# Designing a binder for ribosomal protein bS6

This site on small ribosomal subunit protein bS6, from Chloroflexota, mixes oily and charged side chains across a strand, a helix and a loop. A binder has to cover the oily ones while finding partners for the polar groups it shields from water.

Target: MRNYELTVIVSPEVEEEALEGAIDKVKQFVAAGGGQVTNVDIWGRRRLAYPIRKHLEGYYAVIQAQISQEALPELERNLKLSEDVIRYLLVRLDA

Starting binder, 92 residues: GLKVSAEFESNGYRIYLEYEDGTIHIRVAPLGSKREVEARSGYDPLEDDYLQVLITLAKKRPVIIDIRLDVTEEDEDSDNARLTAKILDANQ

Backbone model:
């Protein structure tokens, strides 16, 4: 298990009332690989530094989690297949 | 599967990139620093023009890494793929 910061950007086409559900699915992807989410920080709607799939804005959420290195490929597969997540970034926090 | 790696220096940073199976692996550090940040993100060269990621180094120095993987035909030969990257000013 290693500490990761998982930032996701959720499509601005997702309605505000559905945002928490979209983030819950991301948490479920982490849990399905045996990982543990330790914190979720929803930043809300933000202007993107550059367009992503022609969107100029997106909903940012920053998730702290413990994830095994062996679970990363399946987690990334689920994130890539999600229609709601337009970008993810996994940053390893352990030095 | 296609696997490509490259190393760059841009705007005072060293950047190591490795692409494999729709994932870009990123290692970035200021030049002369032993502190390296490792990150991973998705990239589909058939659908994405480029990948831009925002990485905070040392908690106070966010950088945008503009990454592009050019694949001309298919992923049969790594010689037909090229990784490029540069550091952009996050405050533009």
């Amino acid at each position: 298990m290693r500490n990761y910061e998982l930032t996701v950007i959720v499509s601005p086409e997702v309605e505000e009332e559905a945002l928490e559900g979209a983030i819950d699915k991301v948490k479920q992807f982490v849990a399905a690989g045996g990982g543990q989410v330790t914190n979720v920080d929803i930043w809300g709607r933000r202007r993107l530094a550059y367009p992503i799939r022609k969107h100029l804005e997106g909903y940012y959420a920053v998730i702290q989690a413990q994830i095994s290195q062996e679970a990363l490929p399946e987690l990334e597969r689920n994130l890539k297949l999600s229609e709601d997540v337009i970008r993810y970034l996994l940053v390893r926090l352990d030095a | 599967g296609l696997k490509v790696s490259a190393e760059f220096e841009s705007n005072g940073y060293r950047i190591y990139l490795e692409y494999e199976d729709g994932t870009i692996h990123i290692r970035v550090a200021p030049l002369g620093s032993k502190r390296e940040v490792e990150a991973r993100s998705g990239y589909d060269p058939l659908e994405d023009d480029y990948l831009q990621v925002l990485i905070t180094l040392a908690k106070k120095r966010p950088v945008i890494i503009d990454i592009r993987l050019d694949v001309t035909e298919e992923d049969e030969d790594s010689d037909n793929a090229r990784l490029t990257a540069k550091i952009l000013d996050a405050n533009q």

The structures here are computed, so every effect on binding is a prediction rather than a measurement.

Binder residues 38–42 begin by running alongside the target's R87–R92 strand, near its helix residues L72, E76 and K80. A neighboring binder strand reaches toward the target's Y50 loop. Each variant is made from the running best and compared with it.

## A39L

Q: How does predicted binding shift, if at all, with A39L?

A: It shifts downward. The binder's A39 rests against target V91, and leucine reaches L89 as well. Despite the added contact, the larger side chain may crowd the paired strands.

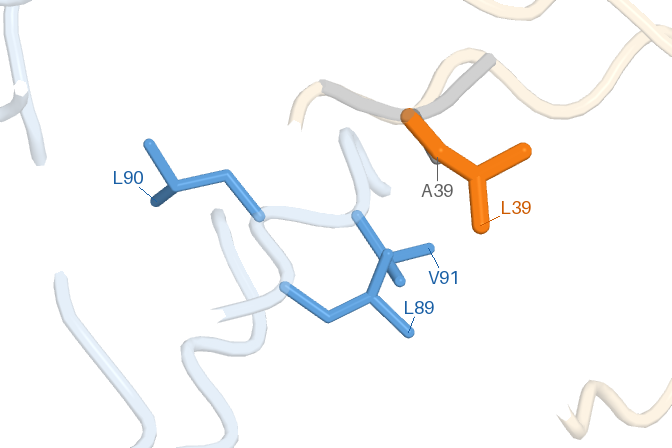
A39L beside target L89, L90 and V91, with the old side chain gray, the new one orange and target residues blue. Here and below, any dashes link polar atoms that lie close in one sampled model; the text follows the consensus of the predictions, so the two can differ.

## Q92M

Q: In which direction, if any, does Q92M move predicted binding?

A: There is no clear change. Neither glutamine nor methionine at the binder's last position holds a steady target contact, which likely explains the indifference.

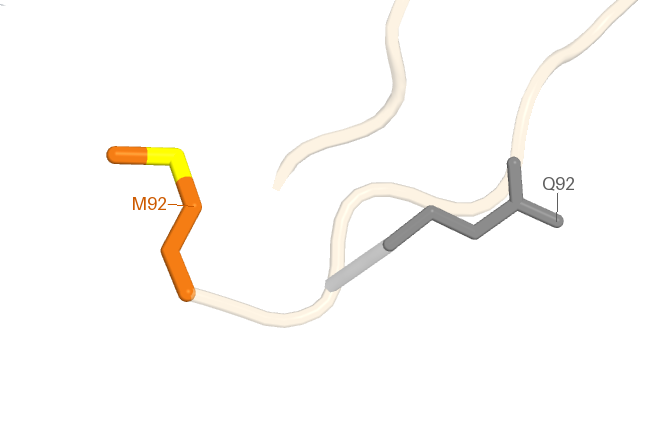
Q92M, with the old binder laid onto the new pose and no target residue close enough to draw.

## E38D, S41K and L88A

Q: Would the E38D/S41K/L88A variant be expected to bind more weakly or more strongly than the running best?

A: Much more weakly, most likely. In the running best, binder E38 forms a salt bridge with target R92, S41 hydrogen-bonds to the backbone of target Y88, and L88 touches target Y50. The variant cannot be placed reliably on the target, and no single mutation can be blamed.

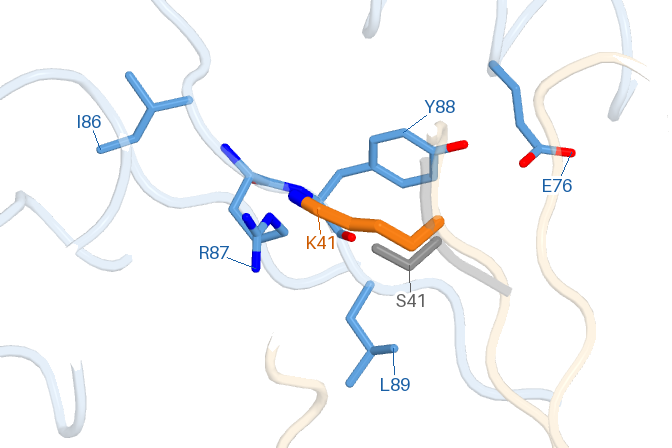
S41K laid onto the earlier design's pose, near target E76, R87, Y88 and L89.

## Q92N

Q: Should Q92N go into an affinity-maturation round?

A: It is optional, since predicted binding seems unaffected. The shorter amide, like the original, finds no lasting partner on the target.

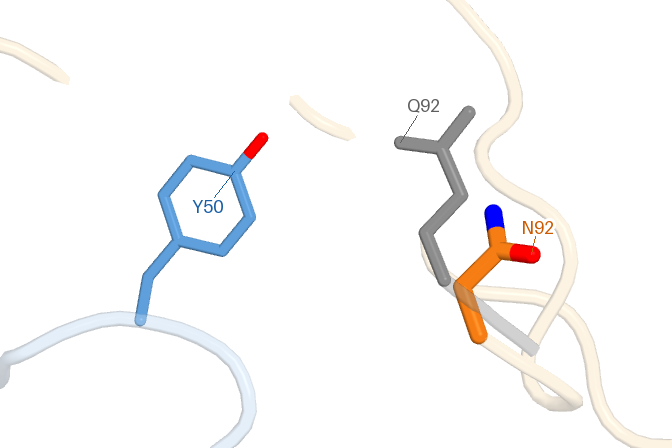
Q92N with target Y50 nearby.

## E38Q, A39R and R40N

Q: Should I prioritize E38Q/A39R/R40N when choosing binders to make?

A: No; predicted binding falls steeply. Binder E38 and R40 normally pair their backbones with target R92 and L90, and form salt bridges with R92 and E76. This variant removes both charges and puts a long cation where A39 meets target V91. Any of these could explain why its placement is uncertain.

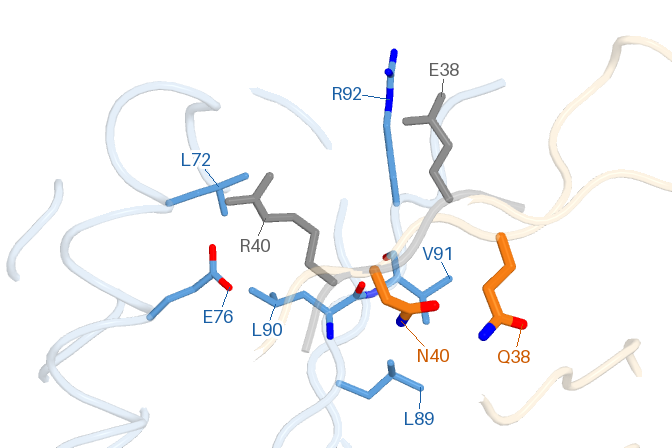
R40N and E38Q laid onto the earlier design's pose, near target L72, E76, L90 and R92.

## L51V

Q: Is L51V a predicted gain, a loss or neutral?

A: A loss. Valine keeps this binder strand position against target R87, and the backbones of V51 and Q52 gain hydrogen bonds to target Y50. The contacts don't explain the decline, though valine may cover the arginine less well.

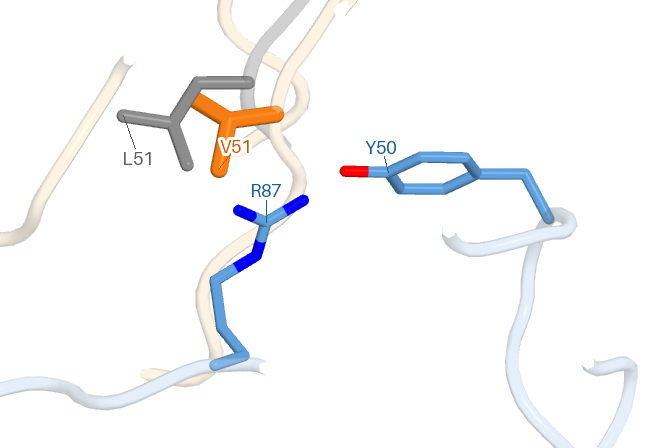
L51V beside target Y50 and R87.

## L51E

Q: What happens to modeled binding with L51E?

A: It drops. Glutamate still lies against target R87 and adds a salt bridge. That may not repay the cost of pulling a charge from water, and together with L51V it suggests that leucine's size and oiliness both matter.

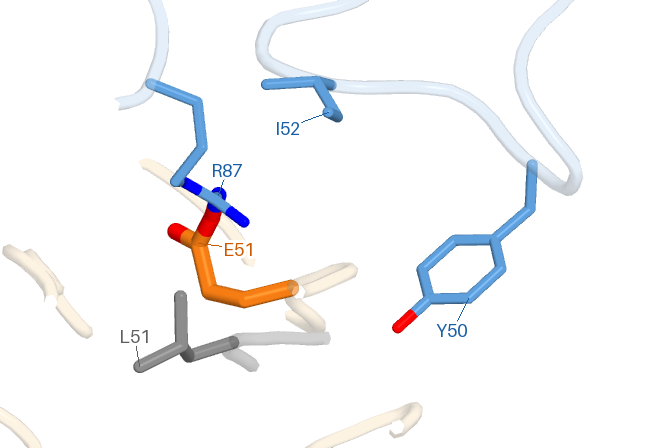
L51E beside target Y50, I52 and R87.

## G42Y

Q: Which way, if either, does predicted binding go with G42Y?

A: Downward. The backbone of binder G42 hydrogen-bonds to target Y88. Tyrosine leans on target K80 and Y88 but loses that bond, perhaps because a side chain here prevents close backbone approach.

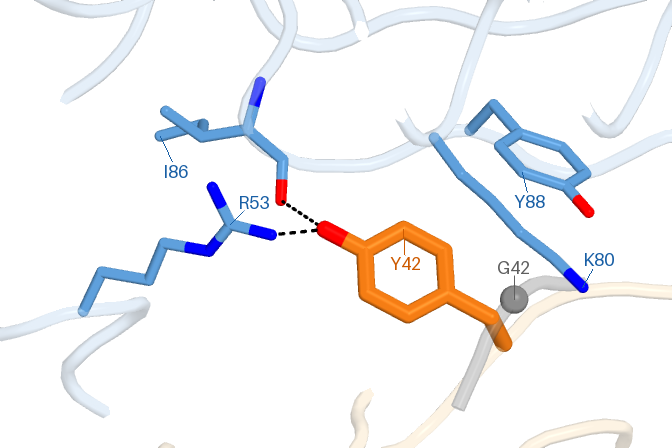
G42Y among target R53, K80, I86 and Y88.

## D21E, E38K and R40K

Q: Is D21E/E38K/R40K expected to bind more weakly or more strongly than the running best?

A: More weakly, most likely, and its position on the target is uncertain. Binder D21, in a loop, uses its backbone to bond with target K80, while R40 pairs with target E76. E38K puts a positive charge where target R92 had an acidic partner. Repulsion is plausible, but that mutation is not isolated.

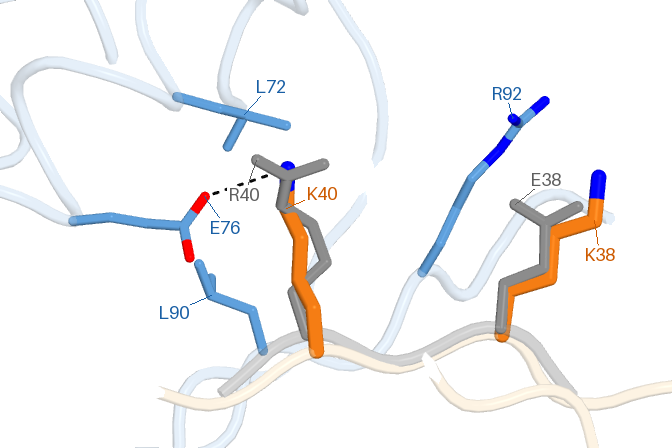
R40K and E38K near target L72, E76, L90 and R92.

## R40K

Q: Does R40K alone belong in an affinity-maturation round?

A: No; it is predicted to undermine binding. Lysine keeps the salt bridge to target E76 and the backbone pairing with L90, but loses contact with L72. Arginine's broad, flat tip seems to supply packing as well as charge.

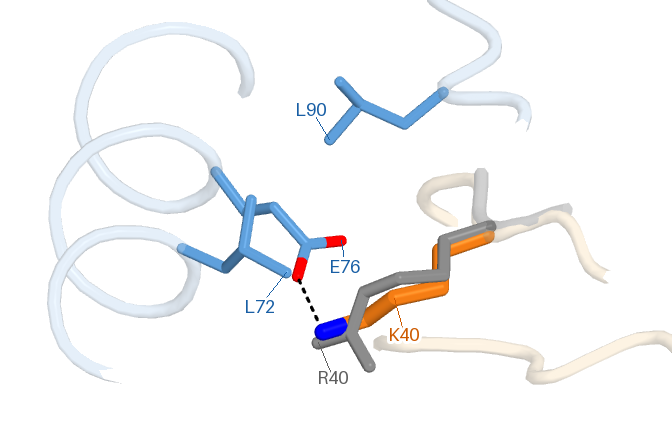
R40K beside target L72, E76 and L90.

## L88F

Q: Should L88F be high on my list of binders to make?

A: Yes; predicted binding rises. Leucine on this binder strand touches target Y50, whereas phenylalanine has no steady target contact. The contacts don't explain the gain, which might come from packing within the binder. L88F is carried forward into the running best.

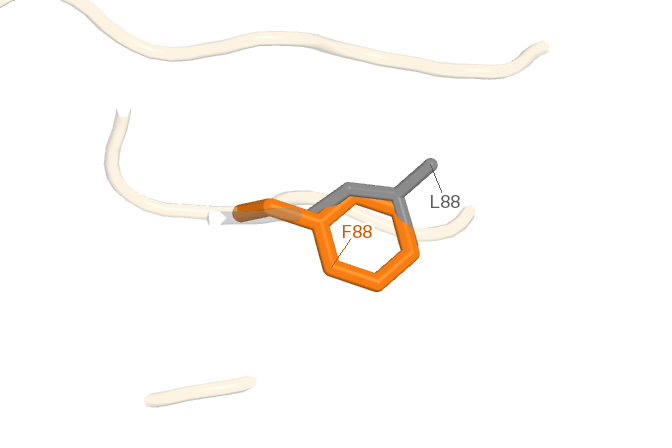
L88F, with the old binder laid onto the new pose and no target residue close enough to draw.

## S41V and Y50I

Q: Does S41V/Y50I count as a gain, a loss or neutral for predicted binding?

A: A gain. Binder V41 gives up serine's hydrogen bond to the backbone of target Y88 but stays against L89. In the binder's loop, I50 replaces tyrosine against the target's own Y50.

Elsewhere, binder T23 gains a hydrogen bond to target E76, and I55 meets target V91. Binder E47 loses its salt bridge to R53, and E38 its packing against R92. Branched aliphatic side chains may suit these oily neighbors, but the credit cannot be divided. Both mutations are carried forward.

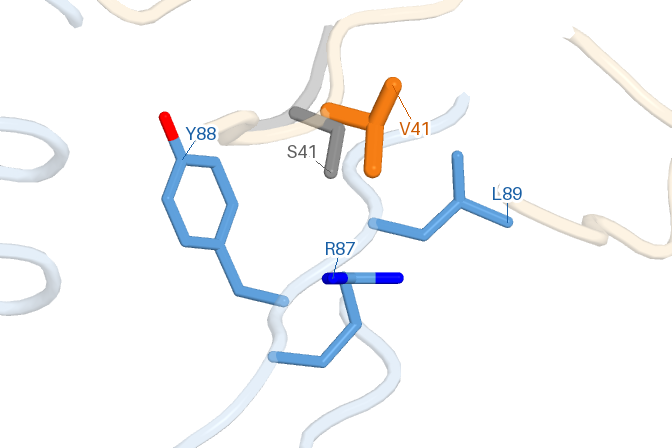
S41V beside target R87, Y88 and L89.

## E38I, A39E and R40Q

Q: How does E38I/A39E/R40Q shift predicted binding, if at all?

A: Sharply downward, and no dependable bound arrangement emerges. The binder loses the charges that pair with target R92 and E76, and gains an acid where A39 meets oily V91. All three changes are plausible contributors.

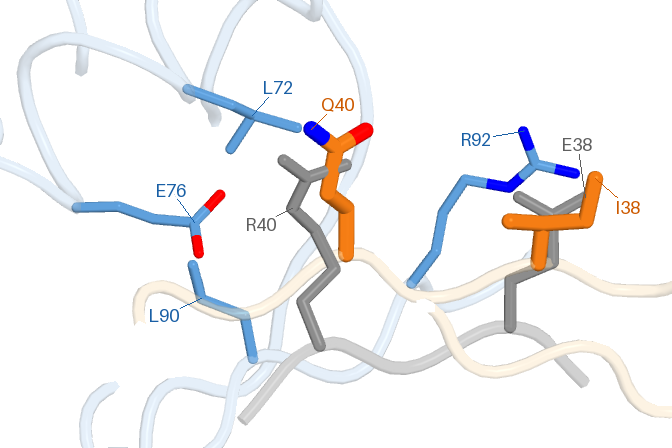
R40Q and E38I laid onto the earlier design's pose, near target L72, E76, L90 and R92.

## R40T and Q52D

Q: What is the direction of any predicted binding change with R40T/Q52D?

A: Steeply downward. Binder T40 keeps the backbone pairing with target L90, but trades the E76 salt bridge for a hydrogen bond and misses L72. Binder D52 touches target Y50, as glutamine does.

The binder also loses the links from T23 to E76 and from I55 to V91, and D66's hydrogen bond to target Y50. Losing arginine probably matters, given R40K, although Q52D may contribute.

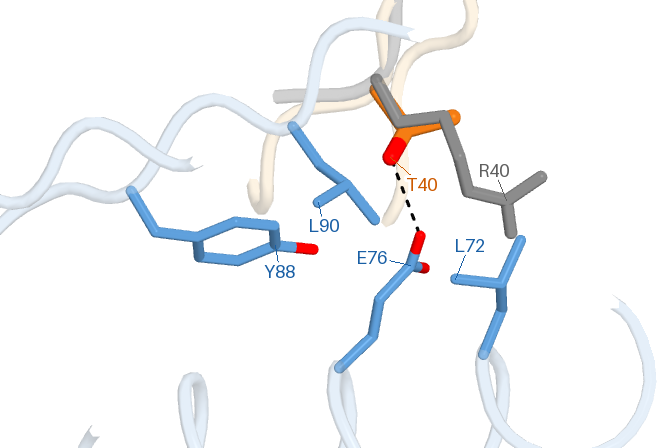
R40T beside target L72, E76, Y88 and L90.

## T23N and A39W

Q: Would T23N/A39W be predicted to bind more weakly or more strongly than the running best?

A: Far more weakly, with no trustworthy placement on the target. Before the change, the binder's strand residue T23 hydrogen-bonds to target E76 and K80, and A39 sits against V91. Tryptophan could worsen the crowding suspected with leucine, but T23N may also disturb the helix contacts.

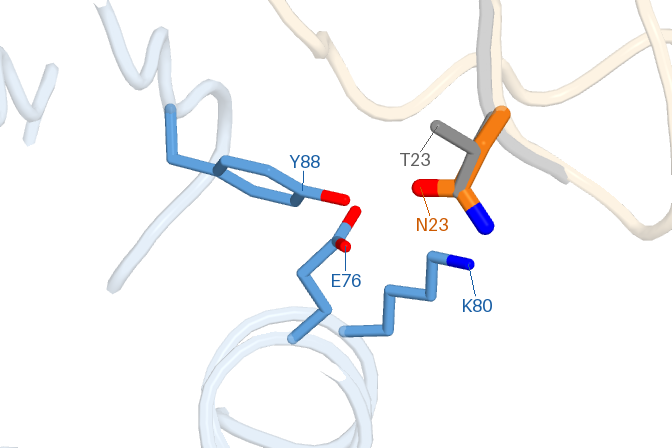
T23N laid onto the earlier design's pose, near target E76, K80 and Y88.

## R40Q and I50E

Q: Should R40Q/I50E enter an affinity-maturation round?

A: No; it is predicted to undermine binding severely. Binder Q40 still touches target E76 and L90 and hydrogen-bonds to both, but lacks the salt bridge and the L72 contact. Binder E50 lets go of target Y50, and V41 loses target L89. The damage probably spans both ends of the site.

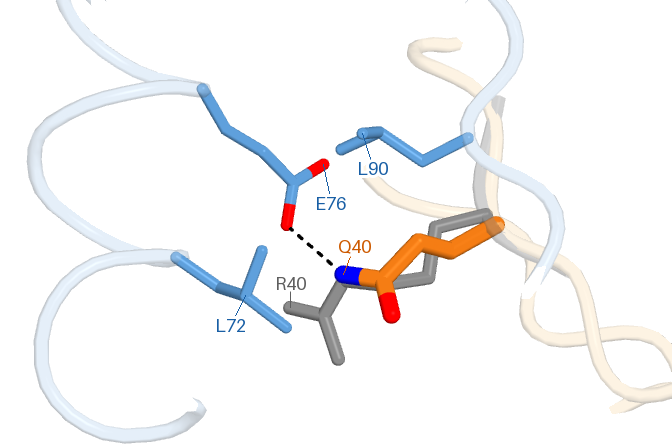
R40Q beside target L72, E76 and L90.

## I24M, V41A and L54M

Q: Should I give I24M/V41A/L54M priority?

A: Yes; predicted binding rises. All three sit in binder strands. Position 24 has no steady target contact before or after, and position 54 only grazes target L89 either way. A41 merely brushes target Y88 and L89, where valine rested against L89.

Binder D48 gains a hydrogen bond to the backbone of target R53. Subtle repacking may be responsible, but no mutation is isolated. All three are carried forward.

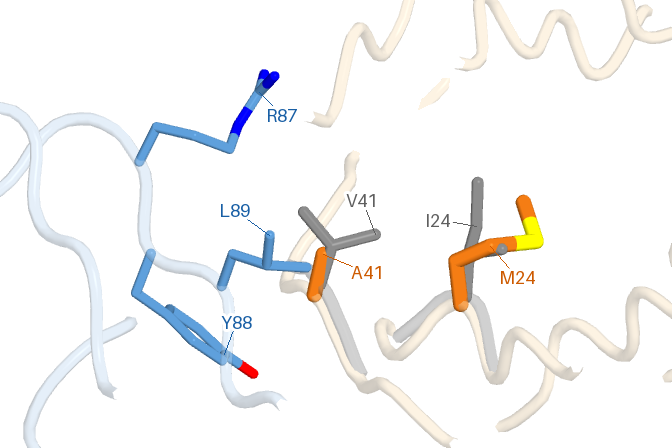
V41A and I24M, with target R87, Y88 and L89.

## S10I, G42P and I50Q

Q: How would you label S10I/G42P/I50Q: predicted gain, loss or neutral?

A: A large loss. Binder position 10 has no steady target contact either way. P42 presses on target K80, R87 and Y88 but, like tyrosine, loses the backbone hydrogen bond to Y88. Binder Q50 stays against target Y50, and it and Q52 add backbone bonds to that residue.

Binder E38 regains packing against target R92, but D48 loses its links to R53 and R87, and L51 leaves R87. Proline, which lacks a backbone NH, is a likely but unproven culprit.

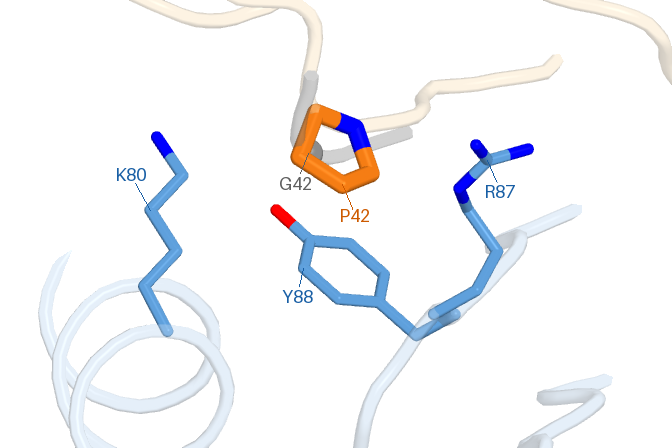
G42P beside target K80, R87 and Y88.

## I50L

Q: Does predicted binding shift with I50L, and if so, how?

A: It shifts downward. Leucine still touches target Y50, and binder E38 picks up packing against R92. However, binder D66 loses both its hydrogen bond and its packing with target Y50. Isoleucine's branching may hold that ring where D66 can reach it.

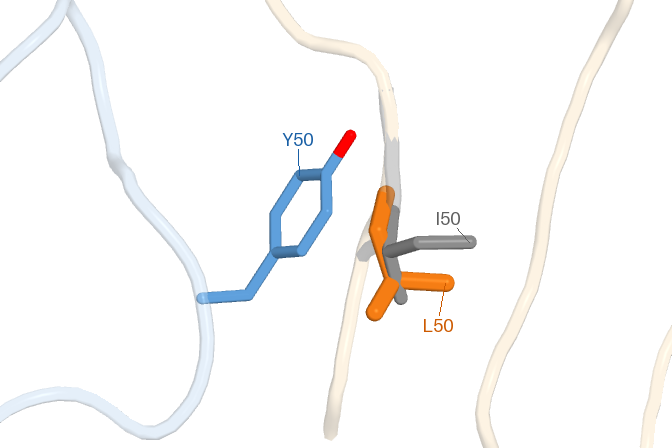
I50L beside target Y50.

## The overall best design

The best design carries I24M, S41A (by way of valine), Y50I, L54M and L88F. Its predicted binding is far better than the start's, and its interface is modeled with confidence.

Final binder: GLKVSAEFESNGYRIYLEYEDGTMHIRVAPLGSKREVEARAGYDPLEDDILQVMITLAKKRPVIIDIRLDVTEEDEDSDNARLTAKIFDANQ

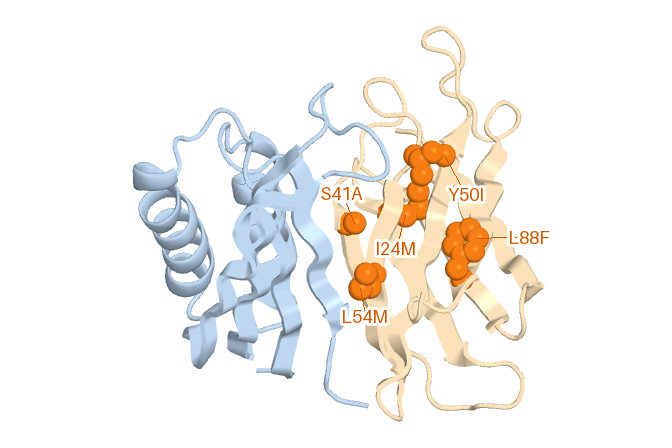
The final complex, with the target pale blue, the binder pale orange and side chains that differ from the start as orange spheres.

## What this target wants

The predictions favor a binder strand that pairs with the backbone of target L90 and R92. Along it, they favor glutamate at 38 for target R92, a small alanine at 39 against V91, and arginine at 40 to reach both E76 and L72. Position 41 accepts alanine or valine, and glycine at 42 keeps the backbone bond to target Y88. Binder T23 and the backbone of D21 engage the target helix.

At the target's loop, the favored arrangement has binder I50, Q52 and D66 around target Y50, with L51 and D48 at R87. Binder V53 and I55 cover target L89 and V91. Phenylalanine is preferred at binder position 88 without steady target contact, while position 92 appears indifferent.

The predictions argue against bulk at binder positions 39 and 42, replacing R40, and even conservative swaps at I50 or L51. An extra contact or salt bridge is not enough by itself to improve predicted binding.